User: The target is a hemerythrin domain-containing protein from Moraxella, with this sequence: MSQSDIFSTLIHHHDIQRKLCQDFQHAITQQDRPKAESAFIPLKNELEAHAAAEERHLYVPVMAFDDGLELSRHAIAEHHEMDEMMAVLSDGRTGDERFFKTAQELIDETCTI

The starting antibody Fv is: VH: QVQLQQSGPGLVKPSGTLSLTCAVSGASSLSRALLSWVRQSPGRGLEWIGGIIYIVGTKYSPSLKSRVTMSVDQPKNQFSLHLTSVTAADTAVYYCARDIYPRSYWGQGTLVTVSS VL: DIQLTQSPSSLSVSVGDRVTITCRASQAIDNFLAWYQQKPGKAPKLLLYAASNLASGVPSRFSGSGSGTDFTLTISSLQPEDFATYYCQHTSSPSFFGGGTKVEIK

Predicted starting complex, target first:
């Protein structure tokens, strides 16, 4: 697979994630838990798919360079934090206050920082 | 919160190298973002120079590929542009951009003039 | 290379007018097209992505349509803050911009 195919594919995935993040943020801003839960499902699926692709790319270069090692450590830490937040949001027993706080943290981690 | 601050000389001699740096503050990582350089010359509008997705690599405009390099200094949260063998045609306002969904962040722009 | 042809290159309009700007790609680009607004002395601002989705904070009077080769940006009722230059961009690698459409107040 040429690098141009992968690069363009990832640009397209950024647009998909942008739409999903906007939908999720909108529901959170309205404090509409059912709508937020509904918007979260496709966002979760996309974030998990993106993280899996990043881990495959990280494993290939890790043995070669300091940059590869630094990238791997950073990406793995981000994925662990993201997984913890998504578990909170997926748990139907999570109270509204914790749900919306965690949802905003997920958006802040994945979309604005 | 997130800000892109550009730095670099605004005047470059013909045949020299244009060098610009974009420092990103308020962000913890550049790894998920599309980092790009775009320029704008009077009368020609916007022109994409190239882009970086940190974990994937770098792509350049076909028209500039032979003269351009871009790089990331991850510890400093910075990315840079180098354009060699410049001529008057390279006089433009240069912008850096960090696109991370749902937001797109742009630097303030740097006018670079190529003049003897 | 993909060429994006914008039309018109400029137009003079009044507040309240409906404005339509087109962008035509030299070959099919699916919906991988963005629209930007730029005011003098400022960096471009993303208006629309993936042809028809409004960026965060963009007023609903802006809309986009199209796929393949023919794309349209519409401002349903022009406001004083909307005079600017508008650019389309093929959001891929390599990427290309249209030549721009300058919207001037009459």

How does it sit on the target?

Advisor: It lies across a mostly helical surface. All structures and mutation effects here are inferred from computer modelling, not measured. Numbering runs sequentially along each chain.

CDR-H2 covers a hydrophobic patch around target I6, F7 and L10, while VH R32 forms salt bridges with target E54 and E78. CDR-H3 reaches target R18, C21, C111 and I113. VL Y49 lies against target D15, R18, K19 and Q22, and CDR-L3 hydrogen bonds to target S8.

User: What does VL S56N, in CDR-L2, do?

Advisor: It is predicted to be harmless, with no real gain. The serine only grazes target Q22, whereas the longer asparagine rests against it and forms a hydrogen bond. That bond may do little more than replace one with water. The starting design remains the current lead.

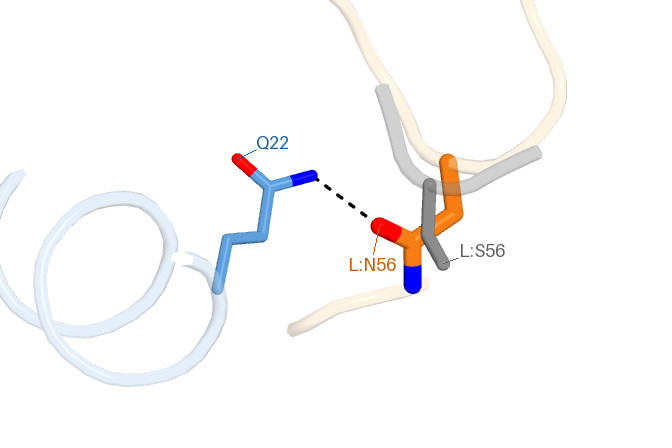
VL S56N beside target Q22, with the old side chain gray, the new one orange and the target's residues blue. Each close-up shows one of several predicted models, with close polar atoms joined by dashes; a bond that most other predictions lack is treated as absent in the text.

User: And VH G57V, in CDR-H2?

Advisor: This variant is predicted to bind better. Glycine has no side chain and hardly reaches target F7, but valine settles against both I6 and F7, plausibly covering more of the hydrophobic patch. The pose also shifts, bringing VH Y54 onto target L10 and H14, so the benefit may not be wholly local. This becomes the current lead.

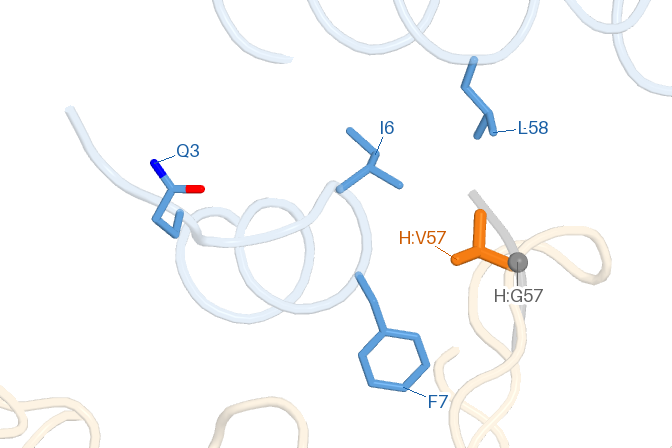
VH G57V with target Q3, I6, F7 and L58.

User: How about VH P102V, in CDR-H3?

Advisor: It is expected to help a great deal. Proline sits against target R18, whereas valine packs with target C21, C111 and T112 and makes a backbone-to-backbone hydrogen bond with C111. Valine has the backbone NH that proline lacks and leaves the loop freer, which may let it fit the target's C-terminal end. VH R32 loses its salt bridge to target E78, but the variant still becomes the current lead, carrying G57V too.

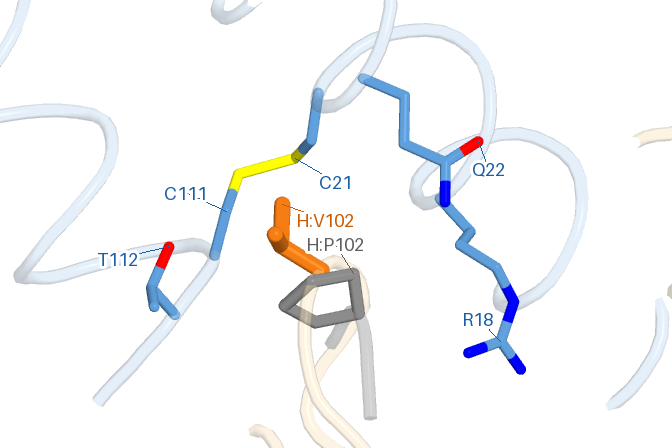
VH P102V with target R18, C21, Q22, C111 and T112.

User: What happens with VL Y49N, in the framework just before CDR-L2?

Advisor: Binding is predicted to be far worse. Tyrosine spans target D15, R18, K19 and Q22, hydrogen bonding to the K19 backbone and to Q22. Asparagine is polar too, but presumably too short to cover that stretch. The variant has no reliable modelled pose, so its contacts are unknown, and it is dropped.

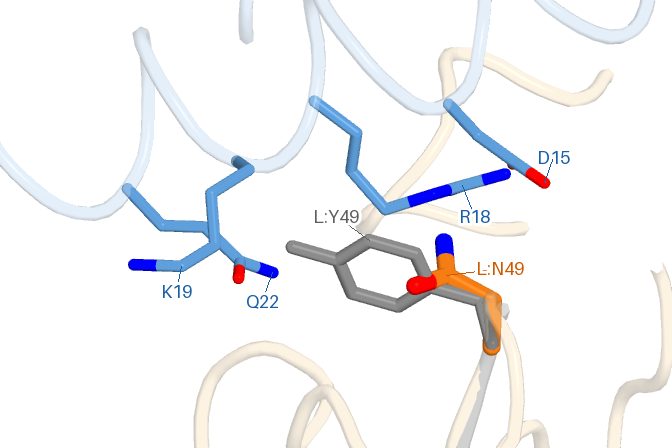
VL Y49N laid onto the earlier design's pose, with target D15, R18, K19 and Q22.

User: What about VH R32N, in CDR-H1?

Advisor: The change is predicted to be neutral. In the current lead, the arginine no longer has its original salt bridges and simply leans on target T110. Asparagine hydrogen bonds to target H50 instead. The positive charge therefore seems dispensable in this pose, though the current lead keeps it.

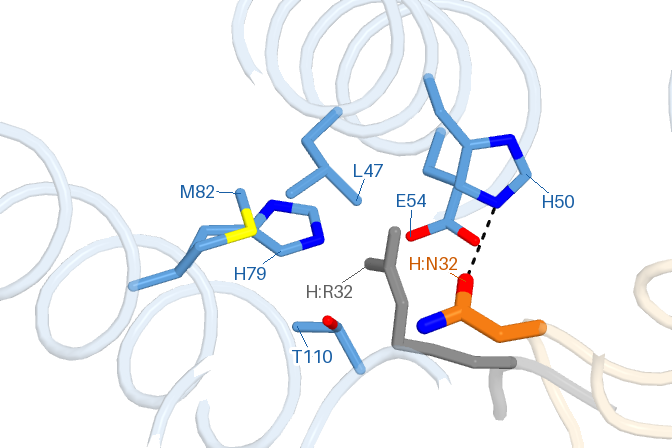
VH R32N with target H50, E54, H79 and T110.

User: And VL Y49L?

Advisor: It is expected to hurt badly. Again no trustworthy pose emerges. Leucine offers hydrophobic bulk, but lacks both the flat ring that lies along the target helix and the hydroxyl available for hydrogen bonding. Together with Y49N, this suggests that neither polarity nor greasiness alone can replace tyrosine, which stays.

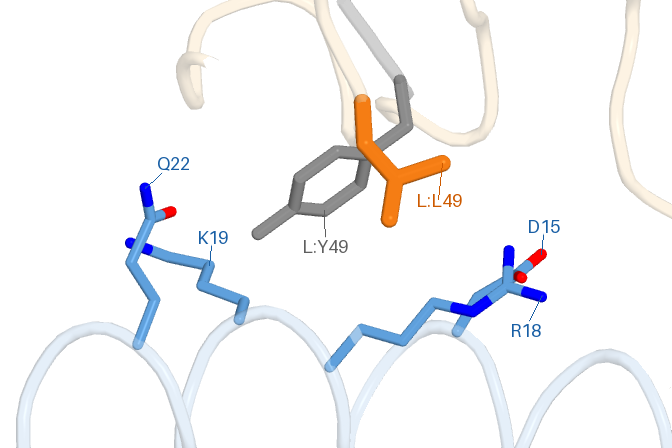
VL Y49L with target D15, R18, K19 and Q22.

User: How does VL S92A, in CDR-L3, fare?

Advisor: This mutation is predicted to be very harmful. The serine hydrogen bonds to target S8 and H12, while alanine only brushes S8, I11 and H12. Elsewhere, VH V57 loses contact with target L10, and VH D99 loses a backbone bond to target H14. A methyl group may suit this polar spot poorly, though one substitution cannot establish the cause. Serine is retained.

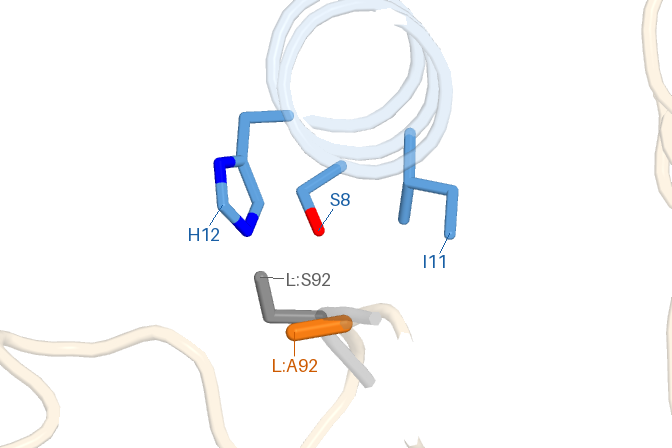
VL S92A with target S8, I11 and H12.

User: What if VH K59E, in CDR-H2, is combined with VL S56N?

Advisor: The pair is expected to help. Lysine contacts only target F7, whereas glutamate lies against Q3, S4 and F7 and hydrogen bonds to the S4 backbone. Exposed NH groups near the start of a helix often welcome a carboxylate. VL S93 also gains bonds to target S4.

VL N56, like the serine before it, scarcely reaches target Q22 here. That and its earlier neutral result point toward K59E, but the glutamate is not tested alone. Both mutations enter the current lead.

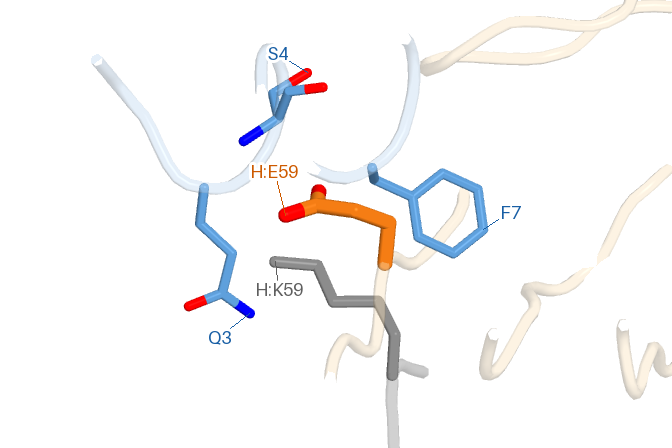
VH K59E with target Q3, S4 and F7.

User: What does VH E59R do from there?

Advisor: The arginine variant is predicted to bind worse. It keeps contact with target F7 and forms a salt bridge with target D5, but gives up glutamate's packing against Q3 and S4 and its bond to the S4 backbone. Neighboring VH T58 also loses a bond to target Q3. Fitting the start of the helix apparently matters more than adding a charge pair, so glutamate stays.

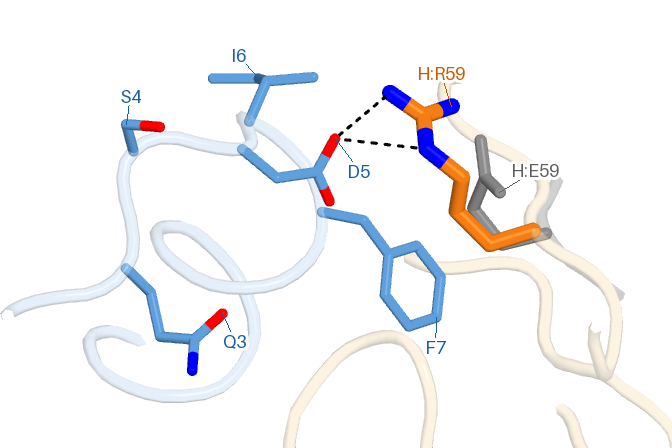
VH E59R with target Q3, S4, D5 and F7.

User: And VH R32F/G51S, across CDR-H1 and CDR-H2?

Advisor: Together they are expected to hurt severely. Phenylalanine gives up arginine's contact with target T110 and only skims target E54 and H79. Serine at VH 51, like glycine, hardly meets target F7. CDR-H1 also loses the contacts of VH S28 with target E78 and of VH S31 with target H50 and E54. A ring may fit these polar surroundings badly, or serine may strain a site suited to glycine. The effects cannot be separated, and neither mutation is kept.

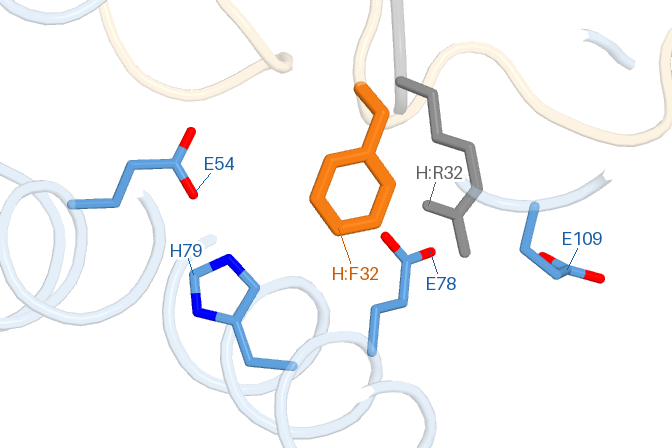
VH R32F, with the old binder laid onto the new pose, beside target E54, E78, H79 and E109.

User: How about VH G51Y with VL A55Y, in CDR-L2?

Advisor: Much weaker binding is predicted. Both tyrosines find partners that the small residues do not properly engage: VH Y51 packs against target F7, and VL Y55 against target R18. Yet the same CDR-H1 contacts with target H50, E54 and E78 disappear. The added bulk may displace the loops. Both variants that replace VH G51 fare poorly, but each carries a second mutation, so the blame is uncertain. The current lead stands.

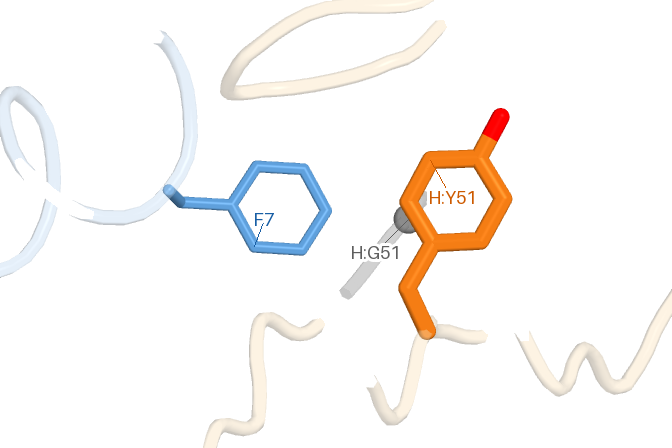
VH G51Y beside target F7.

User: What about VH I53A, in CDR-H2, with VL S93I, in CDR-L3?

Advisor: This combination is predicted to be harmful. VH I53 covers target F7, L10 and I11, while alanine reaches only F7. VL I93 packs against target S4, F7 and I11 and keeps the backbone bond to S8, but loses serine's hydrogen bonds to S4. Thinner hydrophobic cover from VH or the lost polar contacts from VL could each be responsible. Neither mutation is carried forward.

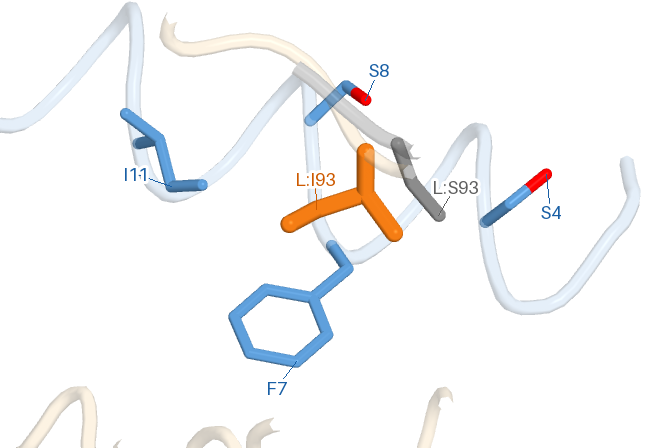
VL S93I, with the old binder laid onto the new pose, beside target S4, F7, S8 and I11.

User: And VL Y49L/L54P?

Advisor: It is predicted to bind far worse. In the current lead, VL Y49 covers its stretch of helix and the backbone of VL L54 hydrogen bonds to target Q22. The variant yields no dependable pose. Proline could disturb that backbone bond, but Y49L alone already has a large effect in an earlier design, so little can be concluded about L54P. Both are dropped.

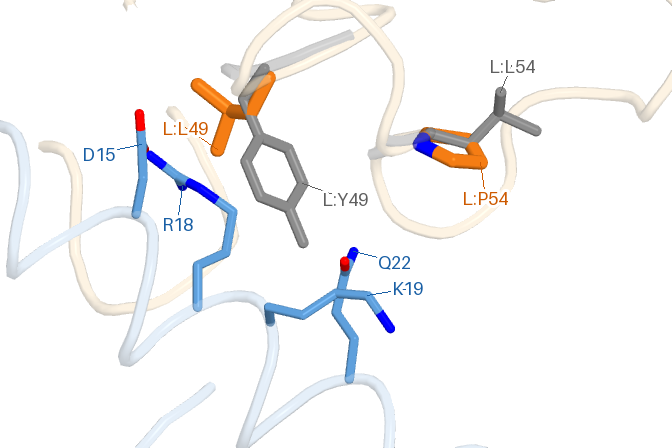
VL Y49L/L54P laid onto the earlier design's pose, with target D15, R18, K19 and Q22.

User: What does VH I100T, in CDR-H3, do?

Advisor: It is expected to hurt. Isoleucine packs against target C111 and T112. Threonine touches T112 and I113, hydrogen bonds to the C111 and T112 backbones, and uses its own backbone to bond with target H14 and R18. However, neighboring VH D99 loses its salt bridge to R18. The extra hydrogen bonds probably fail to repay that loss and the smaller nonpolar surface. Isoleucine remains.

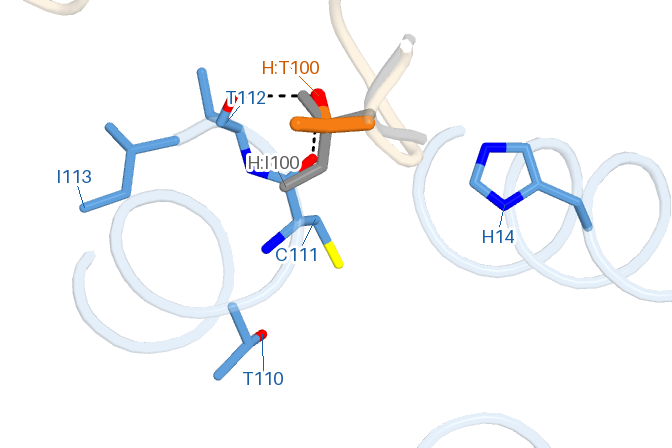
VH I100T with target H14, C111, T112 and I113.

User: And VH R32G?

Advisor: Predicted binding gets worse. Glycine loses the contact with target T110 and makes only glancing approaches to target H14, H50 and E54, while VH S31 lets go of H50 and E54. Since asparagine is tolerated in an earlier design, the likelier problem is an empty space or a looser CDR-H1, rather than the missing charge. The current lead is unchanged.

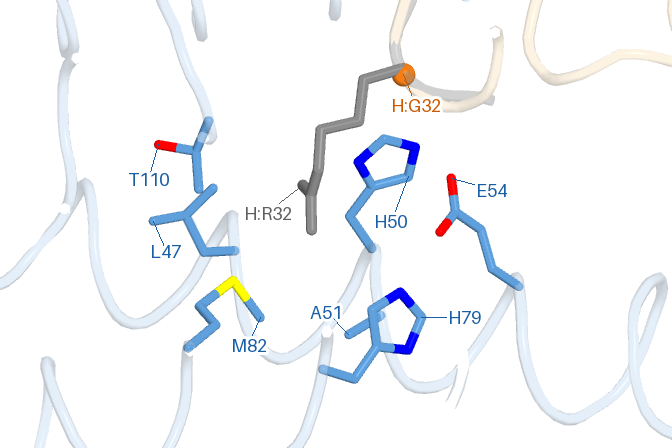
VH R32G with target H14's neighborhood omitted from the labels aside, showing target H50, E54, H79 and T110.

User: How does VL S92G fare?

Advisor: It is predicted to be harmless, though no improvement. Glycine gives up both hydrogen bonds to target S8 and H12 and hardly contacts F7 or S8, while VL F32 picks up packing against target S8. Those bonds therefore look dispensable, and their loss alone is unlikely to explain S92A. Glycine may allow an adjustment that alanine does not, but the two are tested on different leads and the contacts do not settle it. Serine stays.

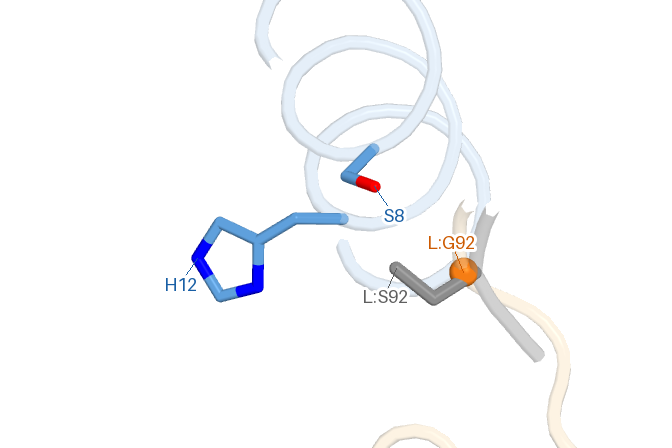
VL S92G with target S8 and H12.

User: Which design comes out best overall?

Advisor: The one carrying VH G57V/K59E/P102V and VL S56N. It is predicted to bind far better than the start, with a confidently modelled interface.

Its sequence is: VH: QVQLQQSGPGLVKPSGTLSLTCAVSGASSLSRALLSWVRQSPGRGLEWIGGIIYIVVTEYSPSLKSRVTMSVDQPKNQFSLHLTSVTAADTAVYYCARDIYVRSYWGQGTLVTVSS VL: DIQLTQSPSSLSVSVGDRVTITCRASQAIDNFLAWYQQKPGKAPKLLLYAASNLANGVPSRFSGSGSGTDFTLTISSLQPEDFATYYCQHTSSPSFFGGGTKVEIK

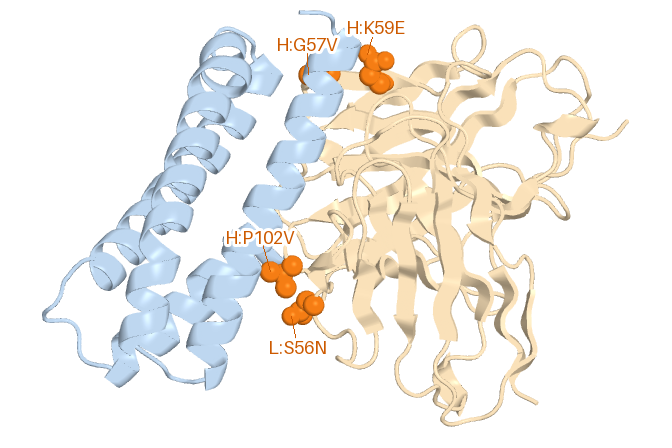
The whole final complex, with the target pale blue, the binder pale orange and the side chains that differ from the start as orange spheres.

User: So what does this target want from a binder?

Advisor: The predictions favor nonpolar cover in two places. Target F7, L10 and I11 are served by VH V57 and I53, while target C21, C111 and T112 are served by VH V102 and I100, with backbone pairing to C111. Between them, VH D99 pairs with target R18 and VH Y101 lies along the same helix.

They strongly favor tyrosine at VL 49 for the stretch from target D15 to Q22, and prefer glutamate to arginine at VH 59, beside target S4. VH 32 accepts arginine or asparagine, and VL 92 accepts serine or glycine.

They argue against proline at VH 102, threonine at VH 100, glycine at VH 32, alanine at VL 92 and, less certainly, any enlargement of VH G51. An added hydrogen bond or salt bridge is not enough for a predicted gain, especially when it costs contacts nearby.